The target is a DUF995 domain-containing protein from Caulobacteraceae.

Target sequence: MLPMIFALALSAAPAPQSNAMGGDWVVDLSAKESEPYFKGMSLVLEADGRVTGSFYDSAIEAGRWREARGRTCVSFRTSEGKGPYHTSACLKGGAVEGQTWAEHRNFVFVWNARRATPADRAAPWW

Starting nanobody binder, numbered sequentially along the chain: QVQLQESGGGLVQAGGSLRLSCAASGSIFSNDEMGWYRQAPGKQREFVAISYRGRTFYAGSVKGRFTISRDNAKNTVYLQMNSLEPEDTAVYYCNVKAFLSQYWGQGTQVTVSA

All structures and outcomes here come from computed predictions, not from measurements of binding.

## Trial 1: Phe29Ser/Tyr52Lys/Phe57Tyr

Q: How do the binder substitutions Phe29Ser/Tyr52Lys/Phe57Tyr affect the predicted favourability of binding?

A: It goes down, so the starting design remains the baseline, the best so far. In CDR1, Phe29 rests against target Glu80 and Lys82, whereas serine only grazes Lys82. In CDR2, lysine at 52 turns a hydrogen bond to target Asp57 into a salt bridge, but loses contact with target Trp125 and approaches the positive target Lys39. Binder Tyr57 keeps the contact with target Pro124. No single substitution can be blamed.

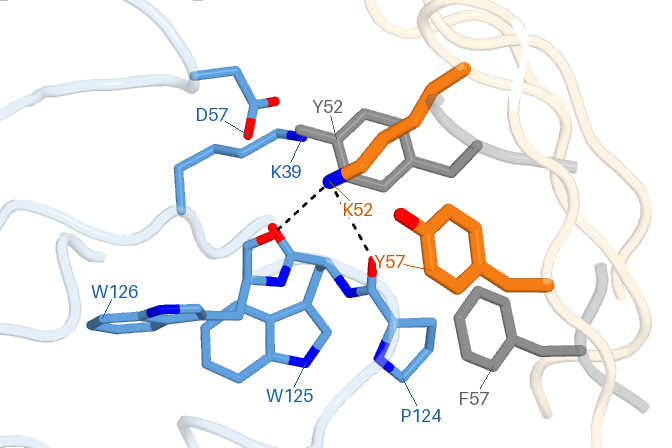
Tyr52Lys and Phe57Tyr near target Lys39, Asp57 and Pro124, with old side chains gray, new ones orange and target residues blue. Here and below, any dashes link polar atoms that lie close in one sampled model; the text counts only contacts that most of the models share.

## Trial 2: Tyr52Arg

Q: Does Tyr52Arg weaken the modelled interaction?

A: Yes, it weakens it, and the baseline stays. Like lysine, arginine pairs with target Asp57 and hydrogen-bonds to the backbone of target Pro124 and Trp126. However, it sits near target Lys39 and gives up the tyrosine's packing on target Trp125, while binder Arg53 loses its bond to Trp126. These costs probably outweigh the salt bridge.

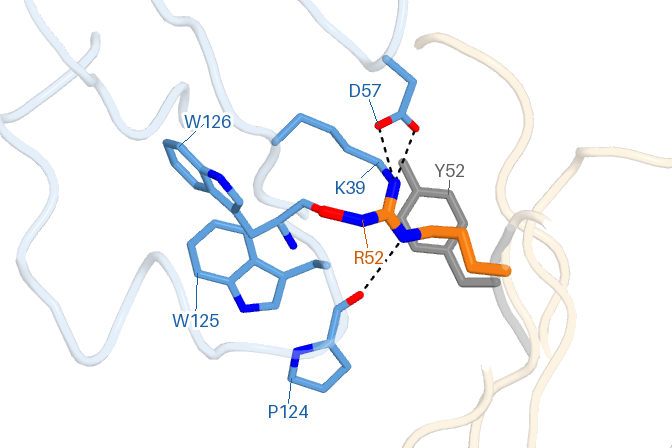
Tyr52Arg with target Lys39, Asp57 and Pro124 to Trp126.

## Trial 3: Tyr52Glu

Q: Does the Tyr52Glu variant enhance predicted binding?

A: No, it reduces it sharply and is discarded. The model cannot place this variant reliably, so its contacts are unknown. Plausibly, glutamate repels target Asp57, the tyrosine's hydrogen-bond partner. With opposite target charges nearby, position 52 may be awkward for either charge.

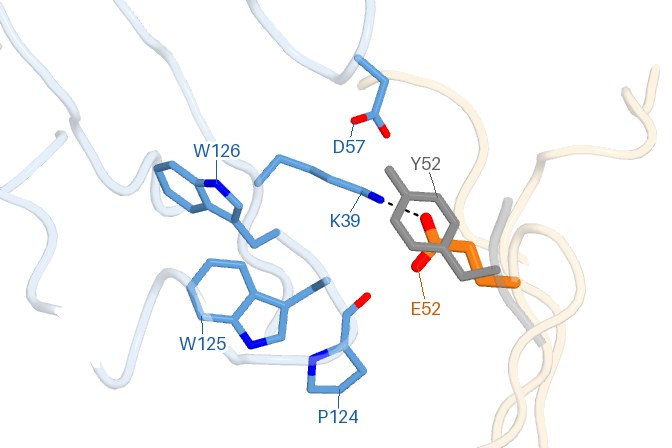
Tyr52Glu with target Lys39, Asp57 and Trp125.

## Trial 4: Phe29Met/Phe57Trp/Leu100Met

Q: Does Phe29Met/Phe57Trp/Leu100Met improve predicted recognition of the target?

A: No, recognition is about the same, and the baseline stands. In CDR3, Leu100 lies against target Leu29, Tyr85, Thr100 and Phe107. Methionine fills much the same hydrophobic site, exchanging Tyr85 for target Phe55 and Tyr56, while binder Phe99 loses Phe55. Binder Trp57 still covers target Pro124, and Met29 only brushes target Glu80. These swaps may each be tolerated, or their effects may cancel.

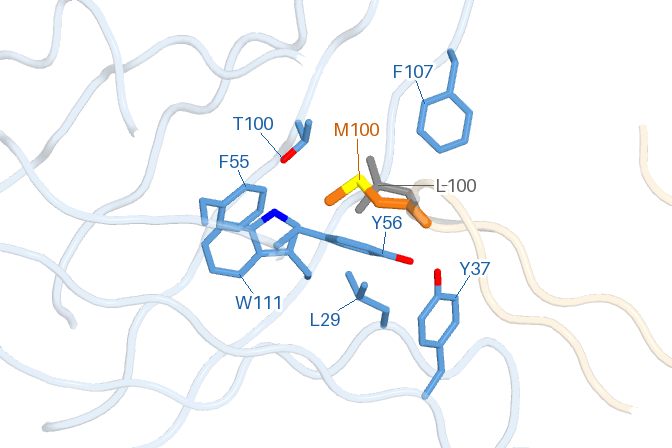
Leu100Met among target Leu29, Phe55, Tyr56, Thr100 and Phe107.

## Trial 5: Asp32Asn/Arg53Ser/Phe99Leu

Q: Does Asp32Asn/Arg53Ser/Phe99Leu do anything to predicted binding?

A: Yes, it weakens it greatly, and the baseline is kept. Asparagine at 32 removes a negative charge near target Glu80, which might be expected to help. But serine at 53 retains only a hydrogen bond to target Asp57, where arginine has a salt bridge. Leucine at 99 keeps target Tyr56 and Tyr85 but loses Phe55 and Glu80. Either shortened side chain could contribute.

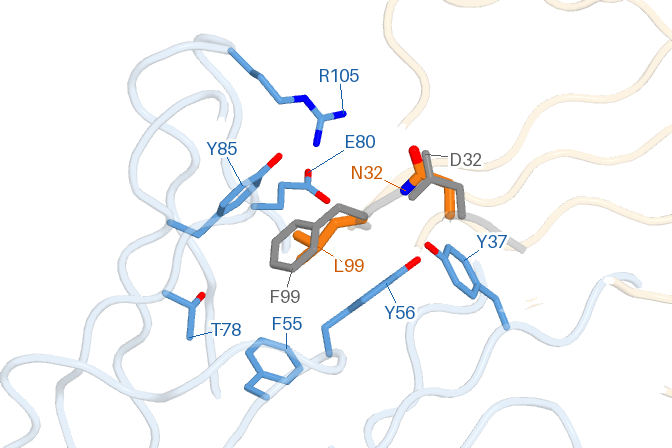
Phe99Leu and Asp32Asn near target Phe55, Tyr56, Glu80 and Tyr85.

## Trial 6: Phe57Leu

Q: What consequence does Phe57Leu have for modelled binding?

A: Binding becomes weaker, so the substitution is dropped. Binder Phe57 lies on target Pro124, but leucine finds no lasting contact. The binder shifts, gaining contacts around target His104 and Arg105 while its Glu33 loses a salt bridge to target Lys39. Tyrosine and tryptophan both preserve the proline contact, suggesting that an aromatic face helps hold this pose.

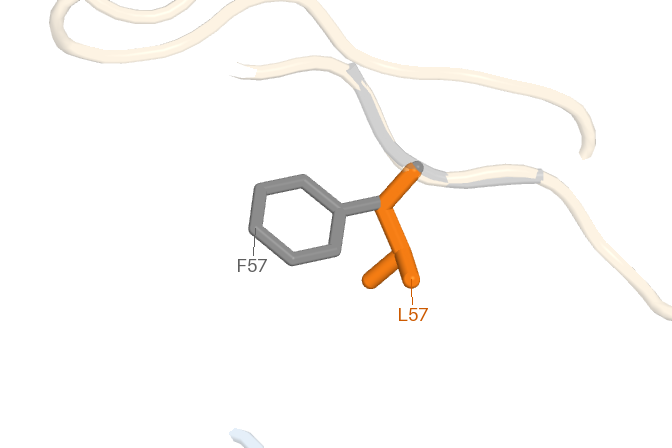
Phe57Leu, with the old binder laid onto the new pose and no target residue close enough to draw.

## Trial 7: Arg53Ile

Q: How does Arg53Ile affect the predicted favourability of binding?

A: It goes down, and Arg53 stays. Isoleucine still touches target Asp57, but can form neither the arginine's salt bridge to it nor its hydrogen bond to the backbone of target Trp126. This CDR2 position appears to need polar interactions as well as bulk.

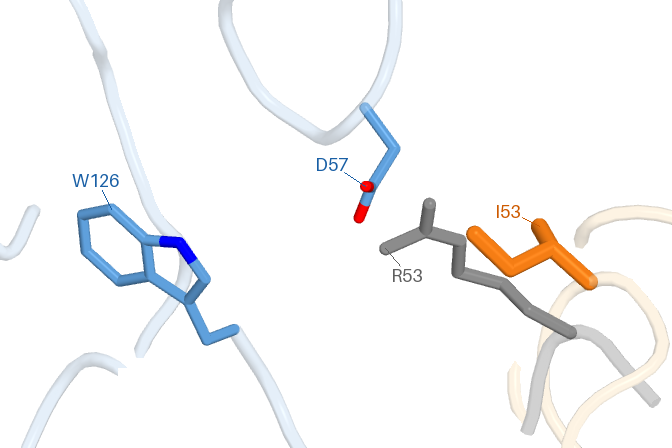
Arg53Ile beside target Asp57 and Trp126.

## Trial 8: Arg53Tyr/Phe57Tyr/Gln102Gly

Q: Does Arg53Tyr/Phe57Tyr/Gln102Gly weaken the modelled interaction?

A: Yes, it weakens it, leaving the baseline unchanged. Tyr53 makes no consistent contact, forfeiting the salt bridge to target Asp57. Glycine at 102 loses most of the glutamine's packing on target Tyr37, while binder Tyr57 still meets target Pro124. Losing the arginine is a likely contributor, given trial 7, but is not isolated here.

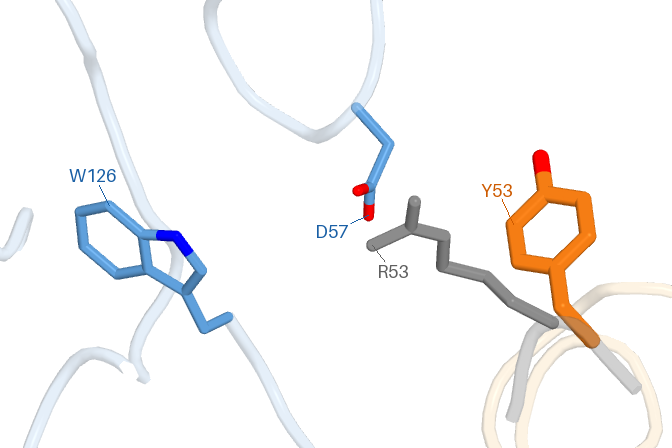
Arg53Tyr with target Asp57 and Trp126.

## Trial 9: Phe29Tyr/Arg53Gln/Ser101Gly

Q: Does the Phe29Tyr/Arg53Gln/Ser101Gly variant enhance predicted binding?

A: No, it reduces it severely and is set aside. In the baseline, Phe29 touches target Glu80 and Lys82, Arg53 pairs with target Asp57, and Ser101 hydrogen-bonds to target Tyr37 and Arg105. The variant has no dependable pose, so contacts cannot show which substitution matters most.

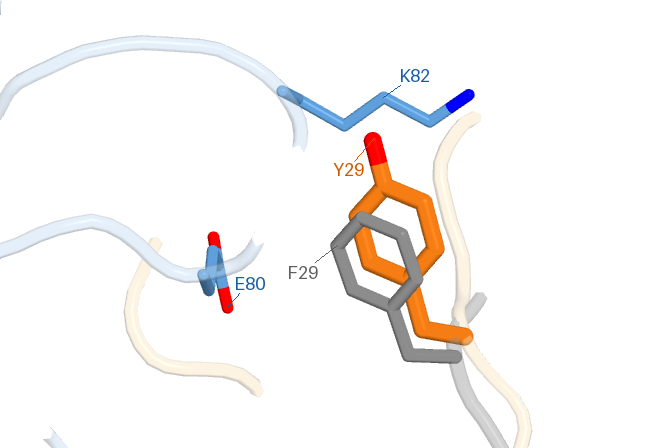
Phe29Tyr near target Glu80 and Lys82, with the variant laid onto the earlier pose.

## Trial 10: Gln102Ile

Q: Does Gln102Ile improve predicted recognition of the target?

A: No, recognition worsens, and Gln102 is retained. Both side chains lean on target Tyr37. Elsewhere, binder Leu100 gains target Phe109 and binder Phe99 loses target Glu80, which does not clearly explain the result. A polar residue may be better suited to this edge of CDR3.

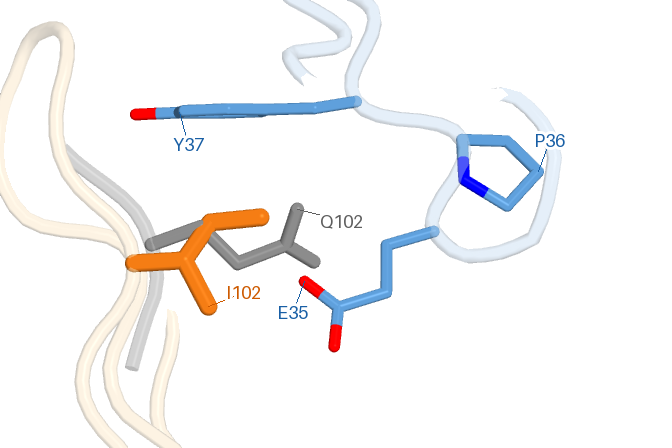
Gln102Ile beside target Glu35, Pro36 and Tyr37.

## Trial 11: Arg55His

Q: Does Arg55His do anything to predicted binding?

A: Yes, it weakens it and is not kept. Binder Arg55 hydrogen-bonds to the backbone of target Trp126, whereas the shorter histidine makes no stable contact. Binder Arg53 also loses its bonds to target Asp57 and Trp126, so Arg55 probably helps support neighbouring CDR2 interactions in this pose.

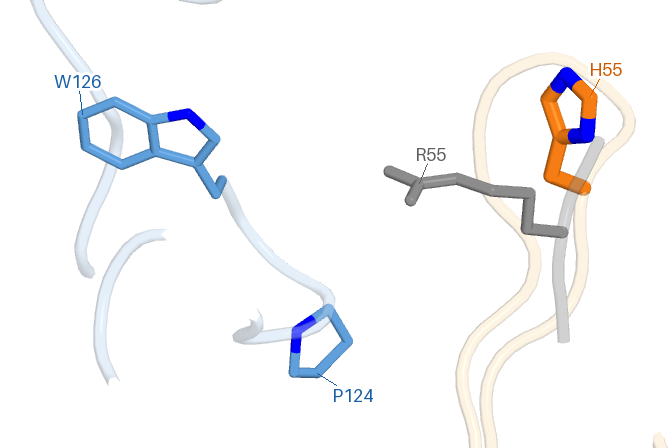
Arg55His near target Pro124 and Trp126.

## Trial 12: Ser101Trp

Q: What consequence does Ser101Trp have for modelled binding?

A: Binding becomes stronger, and this variant is the new baseline. The serine's hydrogen bonds to target Tyr37 and Arg105 give way to an indole ring lying against target Phe107 and Phe109. The binder shifts, with its Phe29 moving to target His104 and Arg105 and its Glu33 parting from target Lys39. Similar changes accompany the loss in trial 6, so burying aromatic surface is the likelier source of the gain.

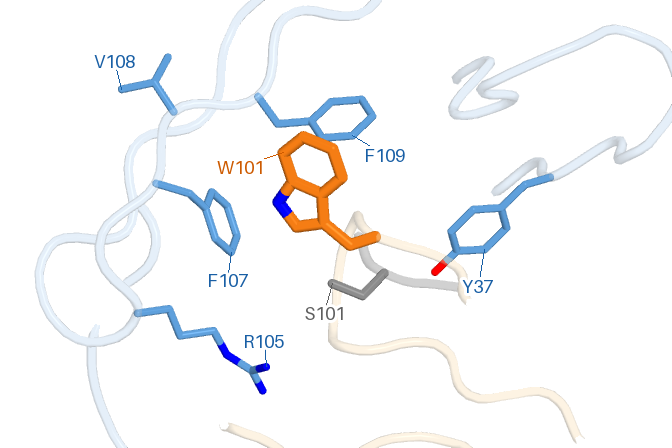
Ser101Trp with target Tyr37, Arg105, Phe107 and Phe109.

## Trial 13: Asn31Tyr/Ala98Arg/Leu100Pro

Q: How does Asn31Tyr/Ala98Arg/Leu100Pro affect the predicted favourability of binding?

A: It goes up, and all three substitutions join Trp101 in the baseline. Tyr31 replaces a hydrogen bond to the backbone of target Glu80 with packing on Glu80 and Gly81. Arg98 lies along target Arg105, which alanine scarcely reaches. Pro100 sits on target Phe107 and Phe109 and may stiffen CDR3. It leaves target Leu29, which binder Phe99 now touches along with target Phe55. Binder Glu33 regains its salt bridge to target Lys39, although binder Asp32 loses one to Arg105. The credit cannot be divided among the three.

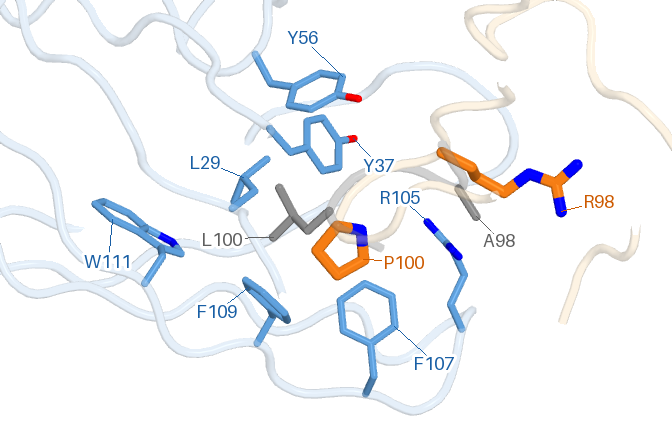
Leu100Pro and Ala98Arg near target Leu29, Arg105, Phe107 and Phe109.

## Trial 14: Tyr52Asn

Q: Does Tyr52Asn weaken the modelled interaction?

A: No, the interaction tightens, and Asn52 enters the baseline. The tyrosine now both presses on target Asp57 and hydrogen-bonds to it, while asparagine keeps just the hydrogen bond. The contacts alone do not explain the gain. Perhaps a small, neutral donor fits this pose more easily, without the charge carried by the earlier replacements.

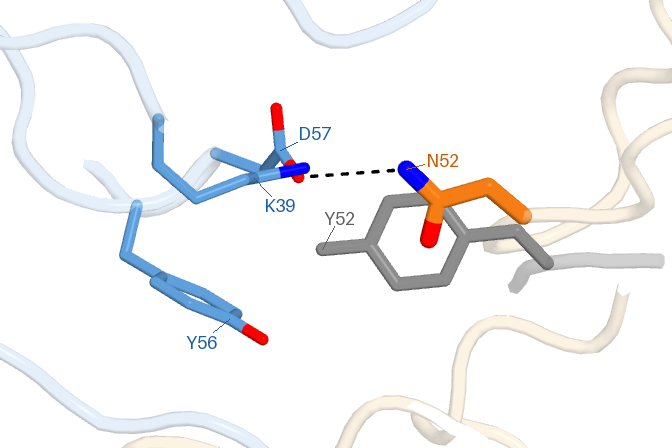
Tyr52Asn with target Lys39, Tyr56 and Asp57.

## Trial 15: Phe99Leu

Q: Does the Phe99Leu variant enhance predicted binding?

A: No, it reduces it, so Phe99 remains. Its ring touches target Leu29, Phe55, Tyr56, Tyr85, Thr100 and Phe107. Leucine preserves the backbone hydrogen bonds but loses Phe55, Thr100 and Phe107. It picks up target Phe109, which binder Trp101 loses. As trial 5 hints, leucine seems too small for this largely aromatic pocket.

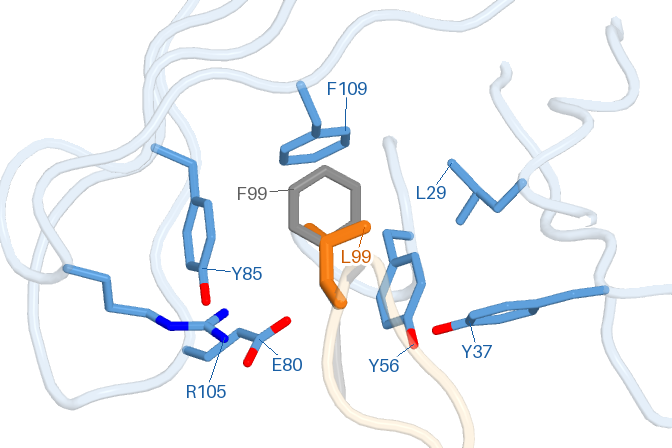
Phe99Leu among target Leu29, Tyr56, Tyr85 and Phe109.

## Trial 16: Tyr31Asp/Glu33Asp/Trp101Phe

Q: Does Tyr31Asp/Glu33Asp/Trp101Phe improve predicted recognition of the target?

A: No, recognition worsens greatly, and the baseline holds. Asp31 loses the tyrosine's contact with target Lys82 and puts an acid against target Glu80. Asp33 still pairs with target Lys39 but comes near the like-charged target Asp57. Phe101 loses the tryptophan's packing on target Phe107 and Phe109 and hardly meets target Tyr37. Repulsion and lost packing may both contribute.

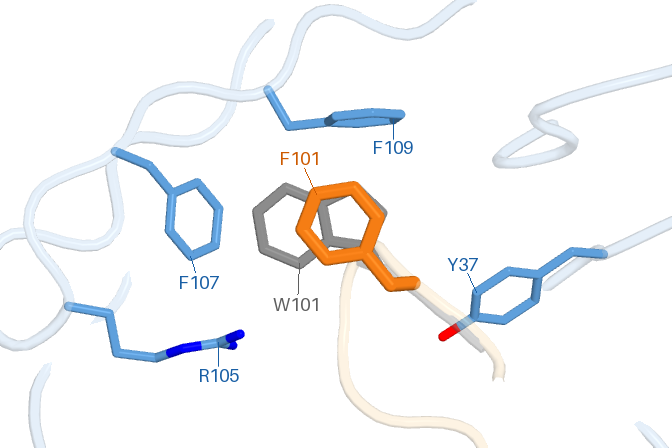
Trp101Phe with target Tyr37, Arg105, Phe107 and Phe109.

## What the target wants

The best design comes from trial 14 and carries Asn31Tyr/Tyr52Asn/Ala98Arg/Leu100Pro/Ser101Trp. It has a confidently modelled interface and far better predicted binding than the start.

Final sequence: QVQLQESGGGLVQAGGSLRLSCAASGSIFSYDEMGWYRQAPGKQREFVAISNRGRTFYAGSVKGRFTISRDNAKNTVYLQMNSLEPEDTAVYYCNVKRFPWQYWGQGTQVTVSA

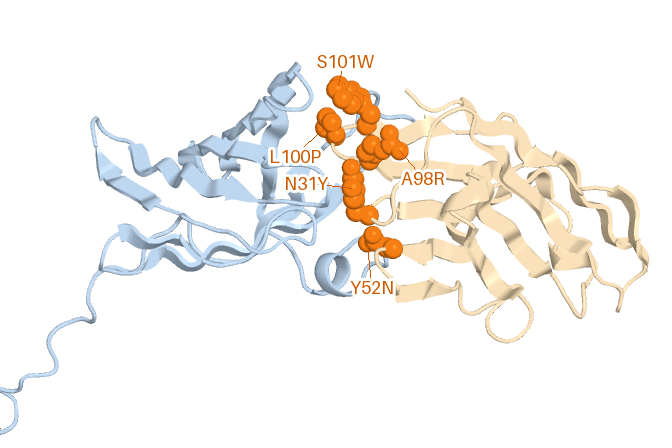
The final complex, with the target pale blue, the binder pale orange and side chains that differ from the start as orange spheres.

The predictions favor a hydrophobic CDR3 centre: Phe99 in the pocket lined by target Leu29, Phe55, Tyr56 and Tyr85, and the large Trp101 on target Phe107 and Phe109. Pro100, Arg98 and Tyr31 add packing, though they are supported only as a group. Binder Lys97 and Gln102 rest on target Tyr37, with the glutamine also hydrogen-bonding to the backbone of target Glu35 and Pro36.

Around this centre, the predictions favor well-placed polar groups. Neutral Asn52 bonds to target Asp57, and binder Glu33 pairs with target Lys39. Arg53 supplies a long, positive side chain that, in the final pose, bonds to target Tyr56, Asp57 and Ser58 and pairs with target Glu80. Evidence from the starting pose also supports keeping arginine at binder position 55 and an aromatic ring at 57.

The predictions argue against either charge at binder position 52, replacing Arg53, shrinking Phe99 and putting isoleucine at 102. Less certainly, they discourage shrinking Trp101 or crowding acidic side chains against target Asp57 and Glu80.